# Substitutions in a nanobody against an SCP2 domain

The target was an SCP2 sterol-binding domain-containing protein from Actinomycetota.

Target sequence: MTTGTSERRRSPAAAFFDDLAGRGCEPLLKNVSGTIRFDLDDGGRVEHWSVSIDEGDVAVSHSRARADAVIRLAKSTFEGMIGGRVNAMAATLRGELVAEGDLSLMTMFQRVFPGPAGT

Starting nanobody, numbered sequentially along the chain: EVQLVESGGGLVQTGGSLRLSCTASGSISSFFITGWYRQVPGTQYELVAGIYSTGETSYEDSVKGRFTISRDNAKNTLYLQMNSLKPEDTGMYYCAGKKSGGGDGSWGQGTQVTVSS

Co-folded model of the target and the binder:
Amino acid sequence: MTTGTSERRRSPAAAFFDDLAGRGCEPLLKNVSGTIRFDLDDGGRVEHWSVSIDEGDVAVSHSRARADAVIRLAKSTFEGMIGGRVNAMAATLRGELVAEGDLSLMTMFQRVFPGPAGT
Amino acid sequence: EVQLVESGGGLVQTGGSLRLSCTASGSISSFFITGWYRQVPGTQYELVAGIYSTGETSYEDSVKGRFTISRDNAKNTLYLQMNSLKPEDTGMYYCAGKKSGGGDGSWGQGTQVTVSS
Repeated sequence: MTTGTSERRRSPAAAFFDDLAGRGCEPLLKNVSGTIRFDLDDGGRVEHWSVSIDEGDVAVSHSRARADAVIRLAKSTFEGMIGGRVNAMAATLRGELVAEGDLSLMTMFQRVFPGPAGT
Repeated sequence: EVQLVESGGGLVQTGGSLRLSCTASGSISSFFITGWYRQVPGTQYELVAGIYSTGETSYEDSVKGRFTISRDNAKNTLYLQMNSLKPEDTGMYYCAGKKSGGGDGSWGQGTQVTVSS
């Protein structure tokens, strides 16, 4: 392990995006193209994660640039979603997740989250 | 503010069917997501089924294969077809909807479903 990355505990959110980018091609997004920015609110500080998808090939950055869709939610809610404890549809219905822009891109991206075992 | 009104609940025997309807006072097509929650008294609300405006659906594991959610934009109505009902499905069922952009959300007042053994 290198001293730089493995000595700092990455948040579950960072680990998710790093893993997604490391796969190269995500089969669940095979016919999906576009850019989704996740704005994760961590106690008033907003982390930006930009996910660029080209027919399933995923790249991730911290860009704040315009995206085709912007998803805003608390970092803890996002971490619940990737951990299978929070259902993305339920969070959206409760107003905990806000989506703007290309909503069909958002609904296709949600395929990479665990199923609706959470709330 | 769009109001949602549920109907179609009732008393049914195990193995029976019910169709819940949820009618919107405004255009249901304006909701990004709509869905059905249920609550057994003393428990948490559970999302039973949801449907995005794009047509993509999601179901709670315990209802997969038995329940079907659908929207009829022409009738401004969200449906939940419930087949092969079990006593565990007993509860108050609520229709909910949310527009994109963090704005207008709605919940209905609920319709009771009771499944007898």

All structures and binding outcomes here came from prediction, and none was measured.

## 1. E56->H, S58->L and Y59->F

In the binder's CDR2 loop, E56 formed a salt bridge with target R111, S58 lay against target M89, and Y59 grazed target P116. With these three substitutions, the binder was predicted to bind far less tightly than its parent, the starting sequence.

The mutant could not be placed reliably and was dropped. Losing the negative charge opposite target R111 may have contributed, although that change was not isolated.

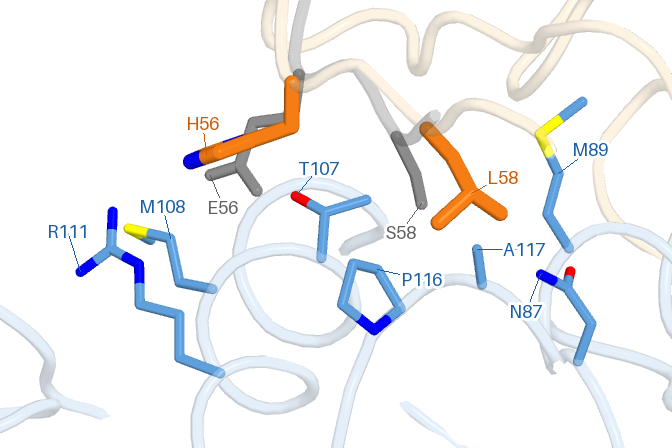
Binder S58->L and E56->H near target M89 and R111, with old side chains gray, new ones orange and target residues blue. The close-ups each come from a single predicted structure, whose polar contacts are dashed; some don't hold up in repeat predictions, and the text doesn't count them.

## 2. T34->V, G35->T and Y52->I

Binder T34 and G35, in CDR1, only brushed target L93, while Y52 in CDR2 rested on target M89, T107 and Q110. The computed call was that binding fell sharply, so the parent sequence stayed.

No trustworthy complex emerged. Isoleucine may have covered less surface than the tyrosine ring, or the branched CDR1 replacements may have crowded their neighbors.

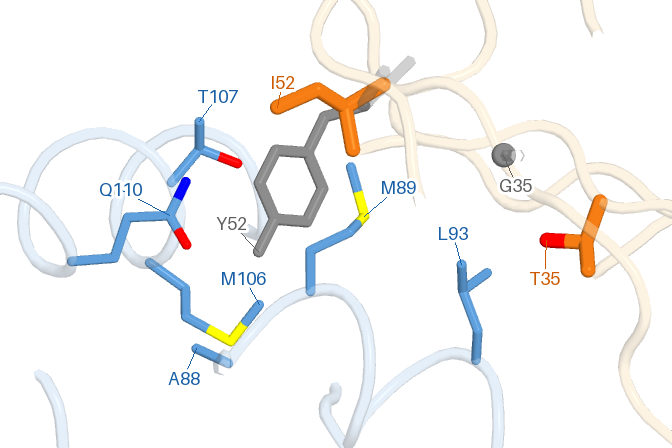
Binder Y52->I and G35->T near target M89, L93, T107 and Q110.

## 3. G103->R

Binder G103, in CDR3, had no lasting contact with the target. With G103->R, the modelled grip was about the same, and the substitution was not kept.

Arginine found no steady partner either, which probably explained why its size and charge mattered so little.

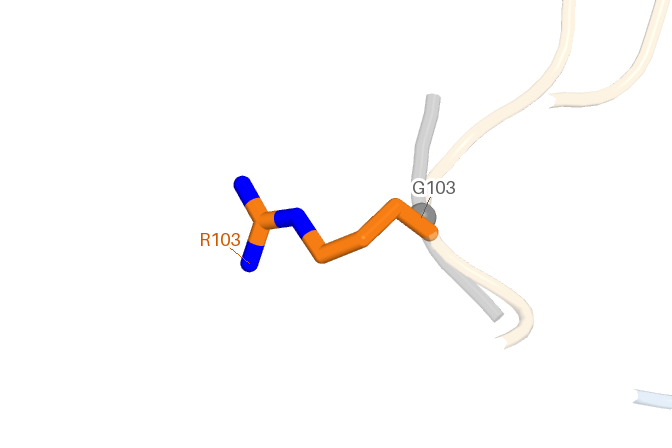
Binder G103->R, with no target residue near enough to draw.

## 4. F32->Y, G35->K and K98->L

Binder F32, in CDR1, nestled among target T92, L103, M106 and T107. Target L93 was grazed by binder G35 and pressed by K98 of CDR3. These substitutions yielded a far looser predicted binder and were discarded.

The binding geometry was uncertain. Putting a long, charged lysine at position 35, beside a target leucine, was one plausible cost among several.

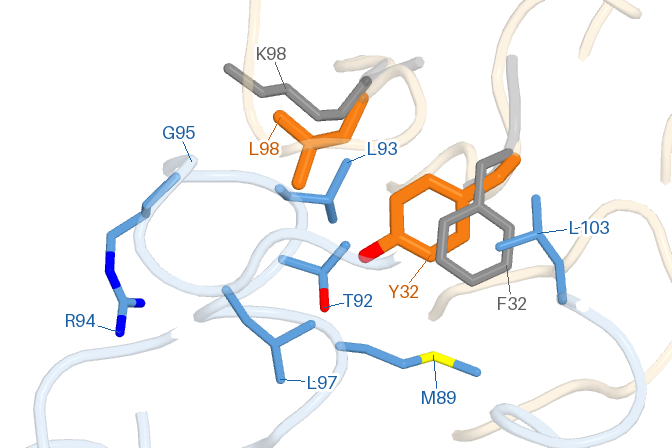
Binder F32->Y and K98->L, overlaid on the parent's pose, near target T92, L93 and L103.

## 5. T54->V, E56->G and S58->A

In CDR2, binder T54 touched target S104 and hydrogen-bonded to target T107, while E56 and S58 met target R111 and M89, respectively. Predicted affinity was flagged as down, and the parent sequence stood.

No dependable arrangement was found. Two hydroxyls and a carboxylate had gone at once, so lost polar interactions were a reasonable suspect.

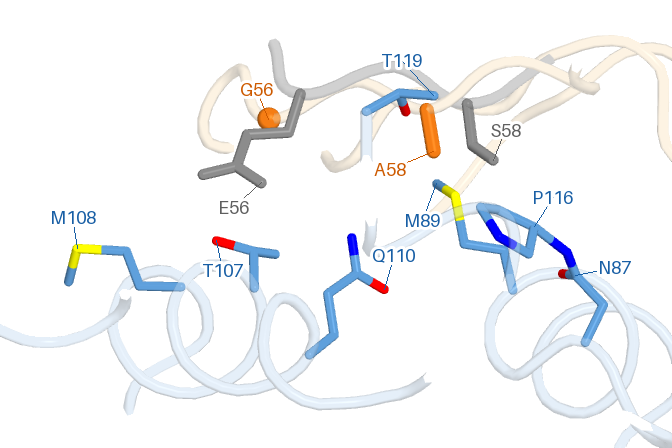
Binder S58->A and E56->G near target N87, M89 and T107.

## 6. F32->Y, E56->D and S58->N

Binder F32 occupied the patch around target L103 and M106, E56 paired with target R111, and S58 leaned on target M89. With these substitutions, the binder appeared in the prediction to bind less tightly, and none was adopted.

Each was chemically modest, but without a reliable complex, contacts could not show which mattered.

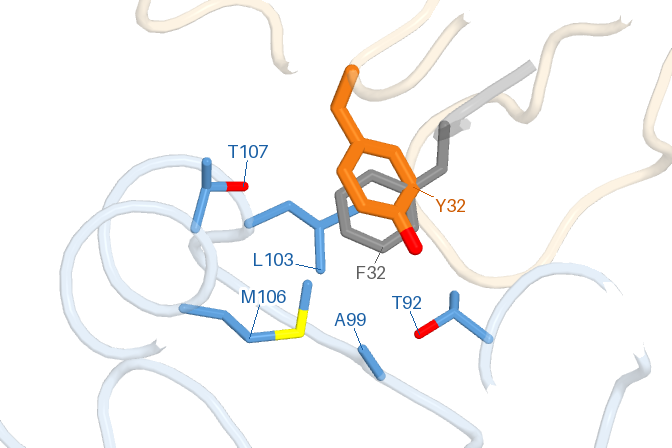
Binder F32->Y near target T92, L103, M106 and T107.

## 7. F32->Y

This mutant changed only the binder ring lying against target T92, L103, M106 and T107. The call was that predicted binding went down, so phenylalanine stayed.

The placement was again doubtful, but the sole difference was a hydroxyl. Burying a polar group without a good hydrogen-bond partner is costly, and this largely nonpolar patch may have offered none.

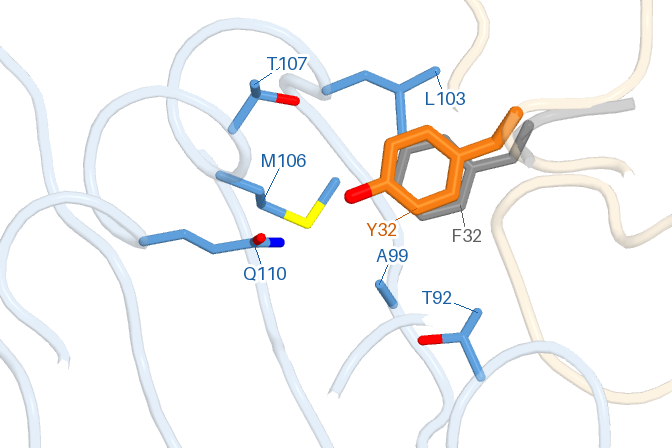
Binder F32->Y near target A99, L103, M106 and Q110.

## 8. G35->F, S58->L and G97->W

Binder G35 and G97, the latter in CDR3, both skimmed target L93, and S58 contacted target M89. With three larger residues, the binder was predicted to grip far worse, and the parent sequence was retained.

No convincing binding mode appeared. Crowding at the interface or within the nanobody was plausible, but could not be assigned to one position.

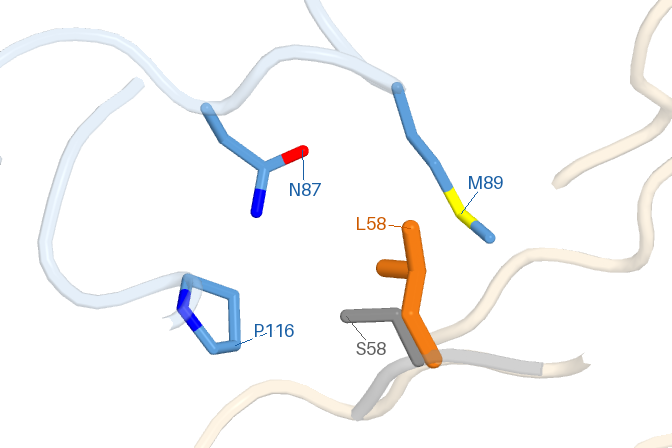
Binder S58->L, overlaid on the parent's pose, near target N87, M89 and P116.

## 9. E56->D, T57->L and G105->T

Binder E56 held the salt bridge to target R111, T57 brushed target M89, and G105 in CDR3 had no steady partner. Together, these substitutions yielded a tighter predicted binder, which became the parent sequence.

D56 kept the salt bridge and also met target T107, T105 hydrogen-bonded to the backbone of target L93, and L57 only grazed target A117 and G118. Meanwhile, binder F32 lost contact with target T92 and T107, and T54 lost its hydrogen bond. The new CDR3 anchor and shorter acid may have outweighed those losses, though neither was tested alone.

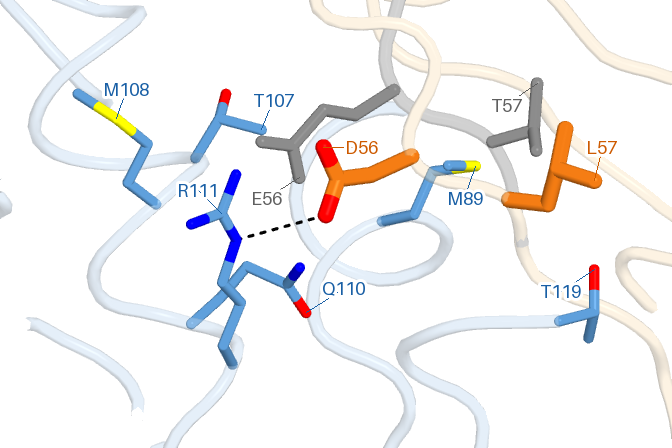
Binder E56->D and T57->L near target M89, T107 and R111.

## 10. S58->N

In the new parent, binder S58 hydrogen-bonded to target N87 and lay against target M89. Predicted affinity registered as flat, and serine stayed.

Asparagine preserved both contacts, suggesting that either small polar side chain could serve. Elsewhere, binder F32 regained target T92 while Y52 lost its packing against target Q110.

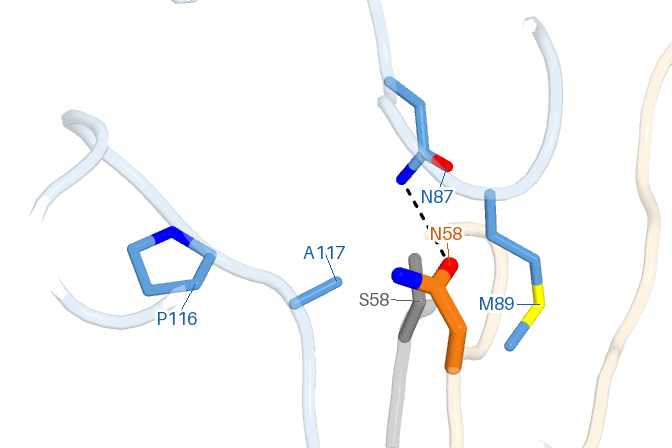
Binder S58->N near target N87 and M89.

## 11. F32->I

Binder F32 rested on target L103 and M106 in the parent sequence. With F32->I, the binder was expected to bind about as tightly, and the change was not carried forward.

Isoleucine met target L103, S104 and T107, amid gains and losses elsewhere. Set beside the tyrosine result, this suggested that nonpolar character mattered more here than aromaticity.

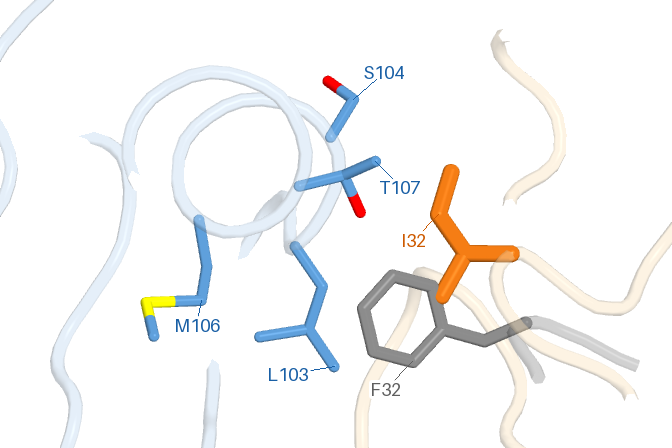
Binder F32->I near target L103, S104, M106 and T107.

## 12. D56->E, K98->F and T105->G

Binder D56 engaged target T107 and R111, K98 lightly touched target T92 and L93, and T105 bonded to the target L93 backbone. The computed call was a steep drop in binding, leaving the parent sequence unchanged.

The mutant had no reliable placement. It reversed two substitutions from mutant 9 and added a rigid ring at position 98, and either could have hurt.

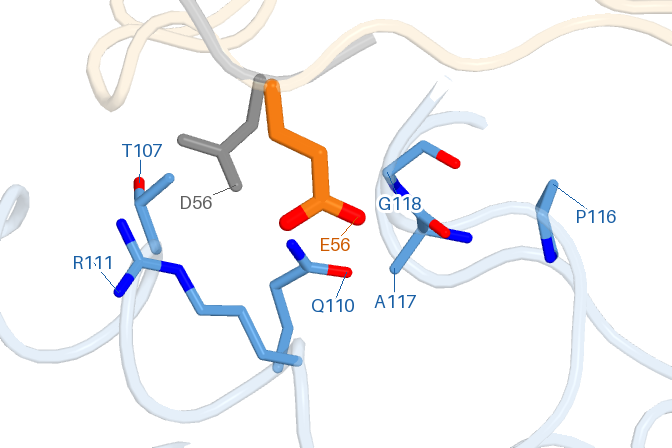
Binder D56->E, overlaid on the parent's pose, near target T107, Q110 and R111.

## 13. G97->Y

Binder G97 made only glancing contact with target L93. With G97->Y, the predicted grip was about the same, and glycine was retained.

Tyrosine made no lasting target contact, and binder S100 lost its packing against target L103. Position 97 apparently had room for a ring but gained nothing from it.

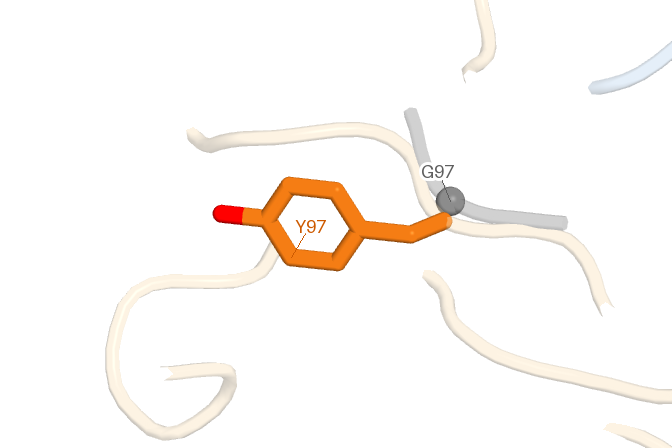
Binder G97->Y, with no target residue within drawing range.

## 14. K98->N, S100->A and G102->R

In CDR3, binder K98 skimmed target T92 and L93, S100 sat against target L103, and G102 had no stable contact. Applied together, the substitutions yielded a tighter modelled binder and entered the parent sequence.

The new contacts were all light: N98 with target T92 and L93, A100 with target A99 and L103, and R102 with target V98, A99 and E100. Binder T105 gained packing against target L93. A shorter residue at 98 may have let the loop settle, or arginine may have been attracted to target E100, but the contacts did not decide the matter.

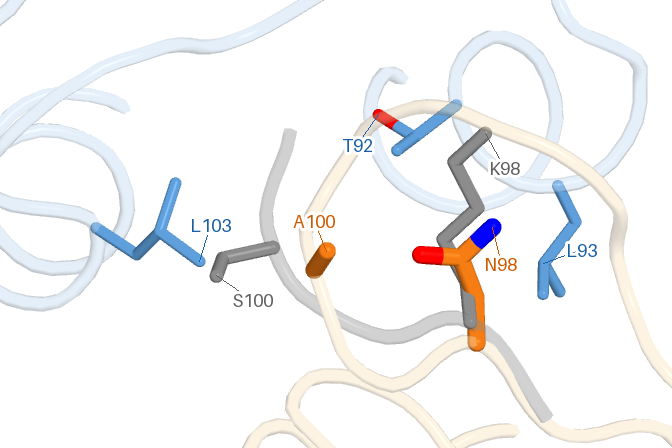
Binder K98->N and S100->A near target T92, L93 and L103.

## 15. F32->I, N98->H and R102->D

Binder F32 pressed on target L103 and M106, N98 brushed target T92 and L93, and R102 skirted the target strand from V98 to E100. Predicted affinity was marked sharply down, and the mutant was set aside.

No credible complex was available to inspect. Since F32->I had been neutral in an earlier parent, suspicion fell on the ring at 98 or on repulsion between binder D102 and target E100.

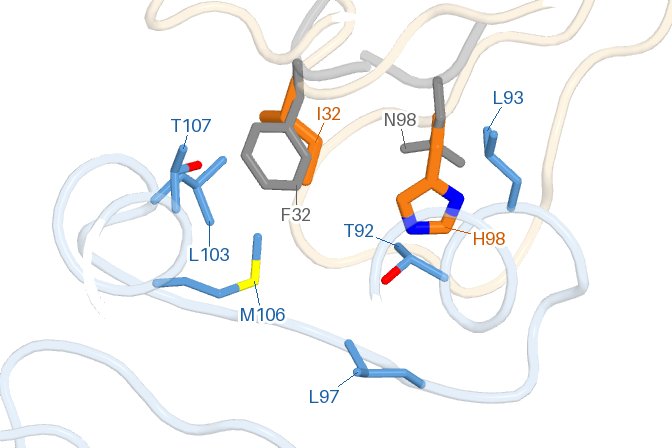
Binder F32->I and N98->H near target T92, L93, L103 and M106.

## 16. I33->A

Binder I33, in CDR1, lay against M89, T92 and L93 on a target helix. With I33->A, the binder was predicted to bind more tightly, and the substitution was kept.

Alanine gave up target M89 but retained the other two. Binder F32 regained target T92 and T107, and Y52 reached target T92, although D56 lost its packing against target T107. The smaller side chain probably let the neighboring rings fit more closely.

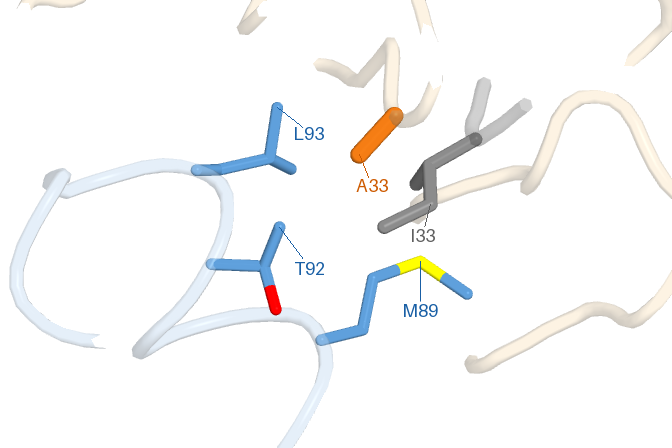
Binder I33->A near target M89, T92 and L93.

## What this target wanted

Mutant 16 was the best design, carrying I33->A, E56->D, T57->L, K98->N, S100->A, G102->R and G105->T. Its predicted binding was far better than that of the starting nanobody, with moderate confidence in the modelled interface.

Final sequence: EVQLVESGGGLVQTGGSLRLSCTASGSISSFFATGWYRQVPGTQYELVAGIYSTGDLSYEDSVKGRFTISRDNAKNTLYLQMNSLKPEDTGMYYCAGNKAGRGDTSWGQGTQVTVSS

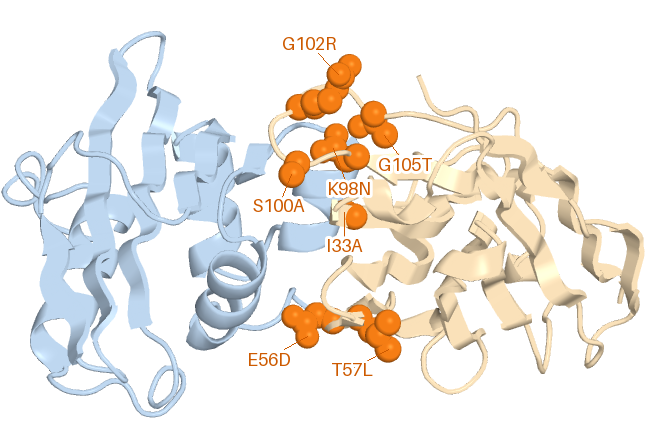
The whole final complex, with the target pale blue, the binder pale orange and side chains that differ from the start as orange spheres.

The predictions favored a nonpolar residue at binder position 32 against target L103 and M106, a small one at 33 against target T92 and L93, and Y52 spanning target M89, T92, T107 and Q110. Binder framework residues Y37 and L47, never varied, also met the target at A90.

Around that center, they favored small polar residues: S58 or N58 facing target N87, and D56, which ended up hydrogen-bonded to target T107 after earlier pairing with target R111. CDR3 held the target backbone at A99 through binder G101 and at L93 through binder T105.

The clearest thing to avoid was tyrosine at binder position 32. The predictions also disfavored mutants that enlarged G35, replaced Y52, removed the acid at 56, or put leucine or a ring at 98, although those warnings all came from combined substitutions.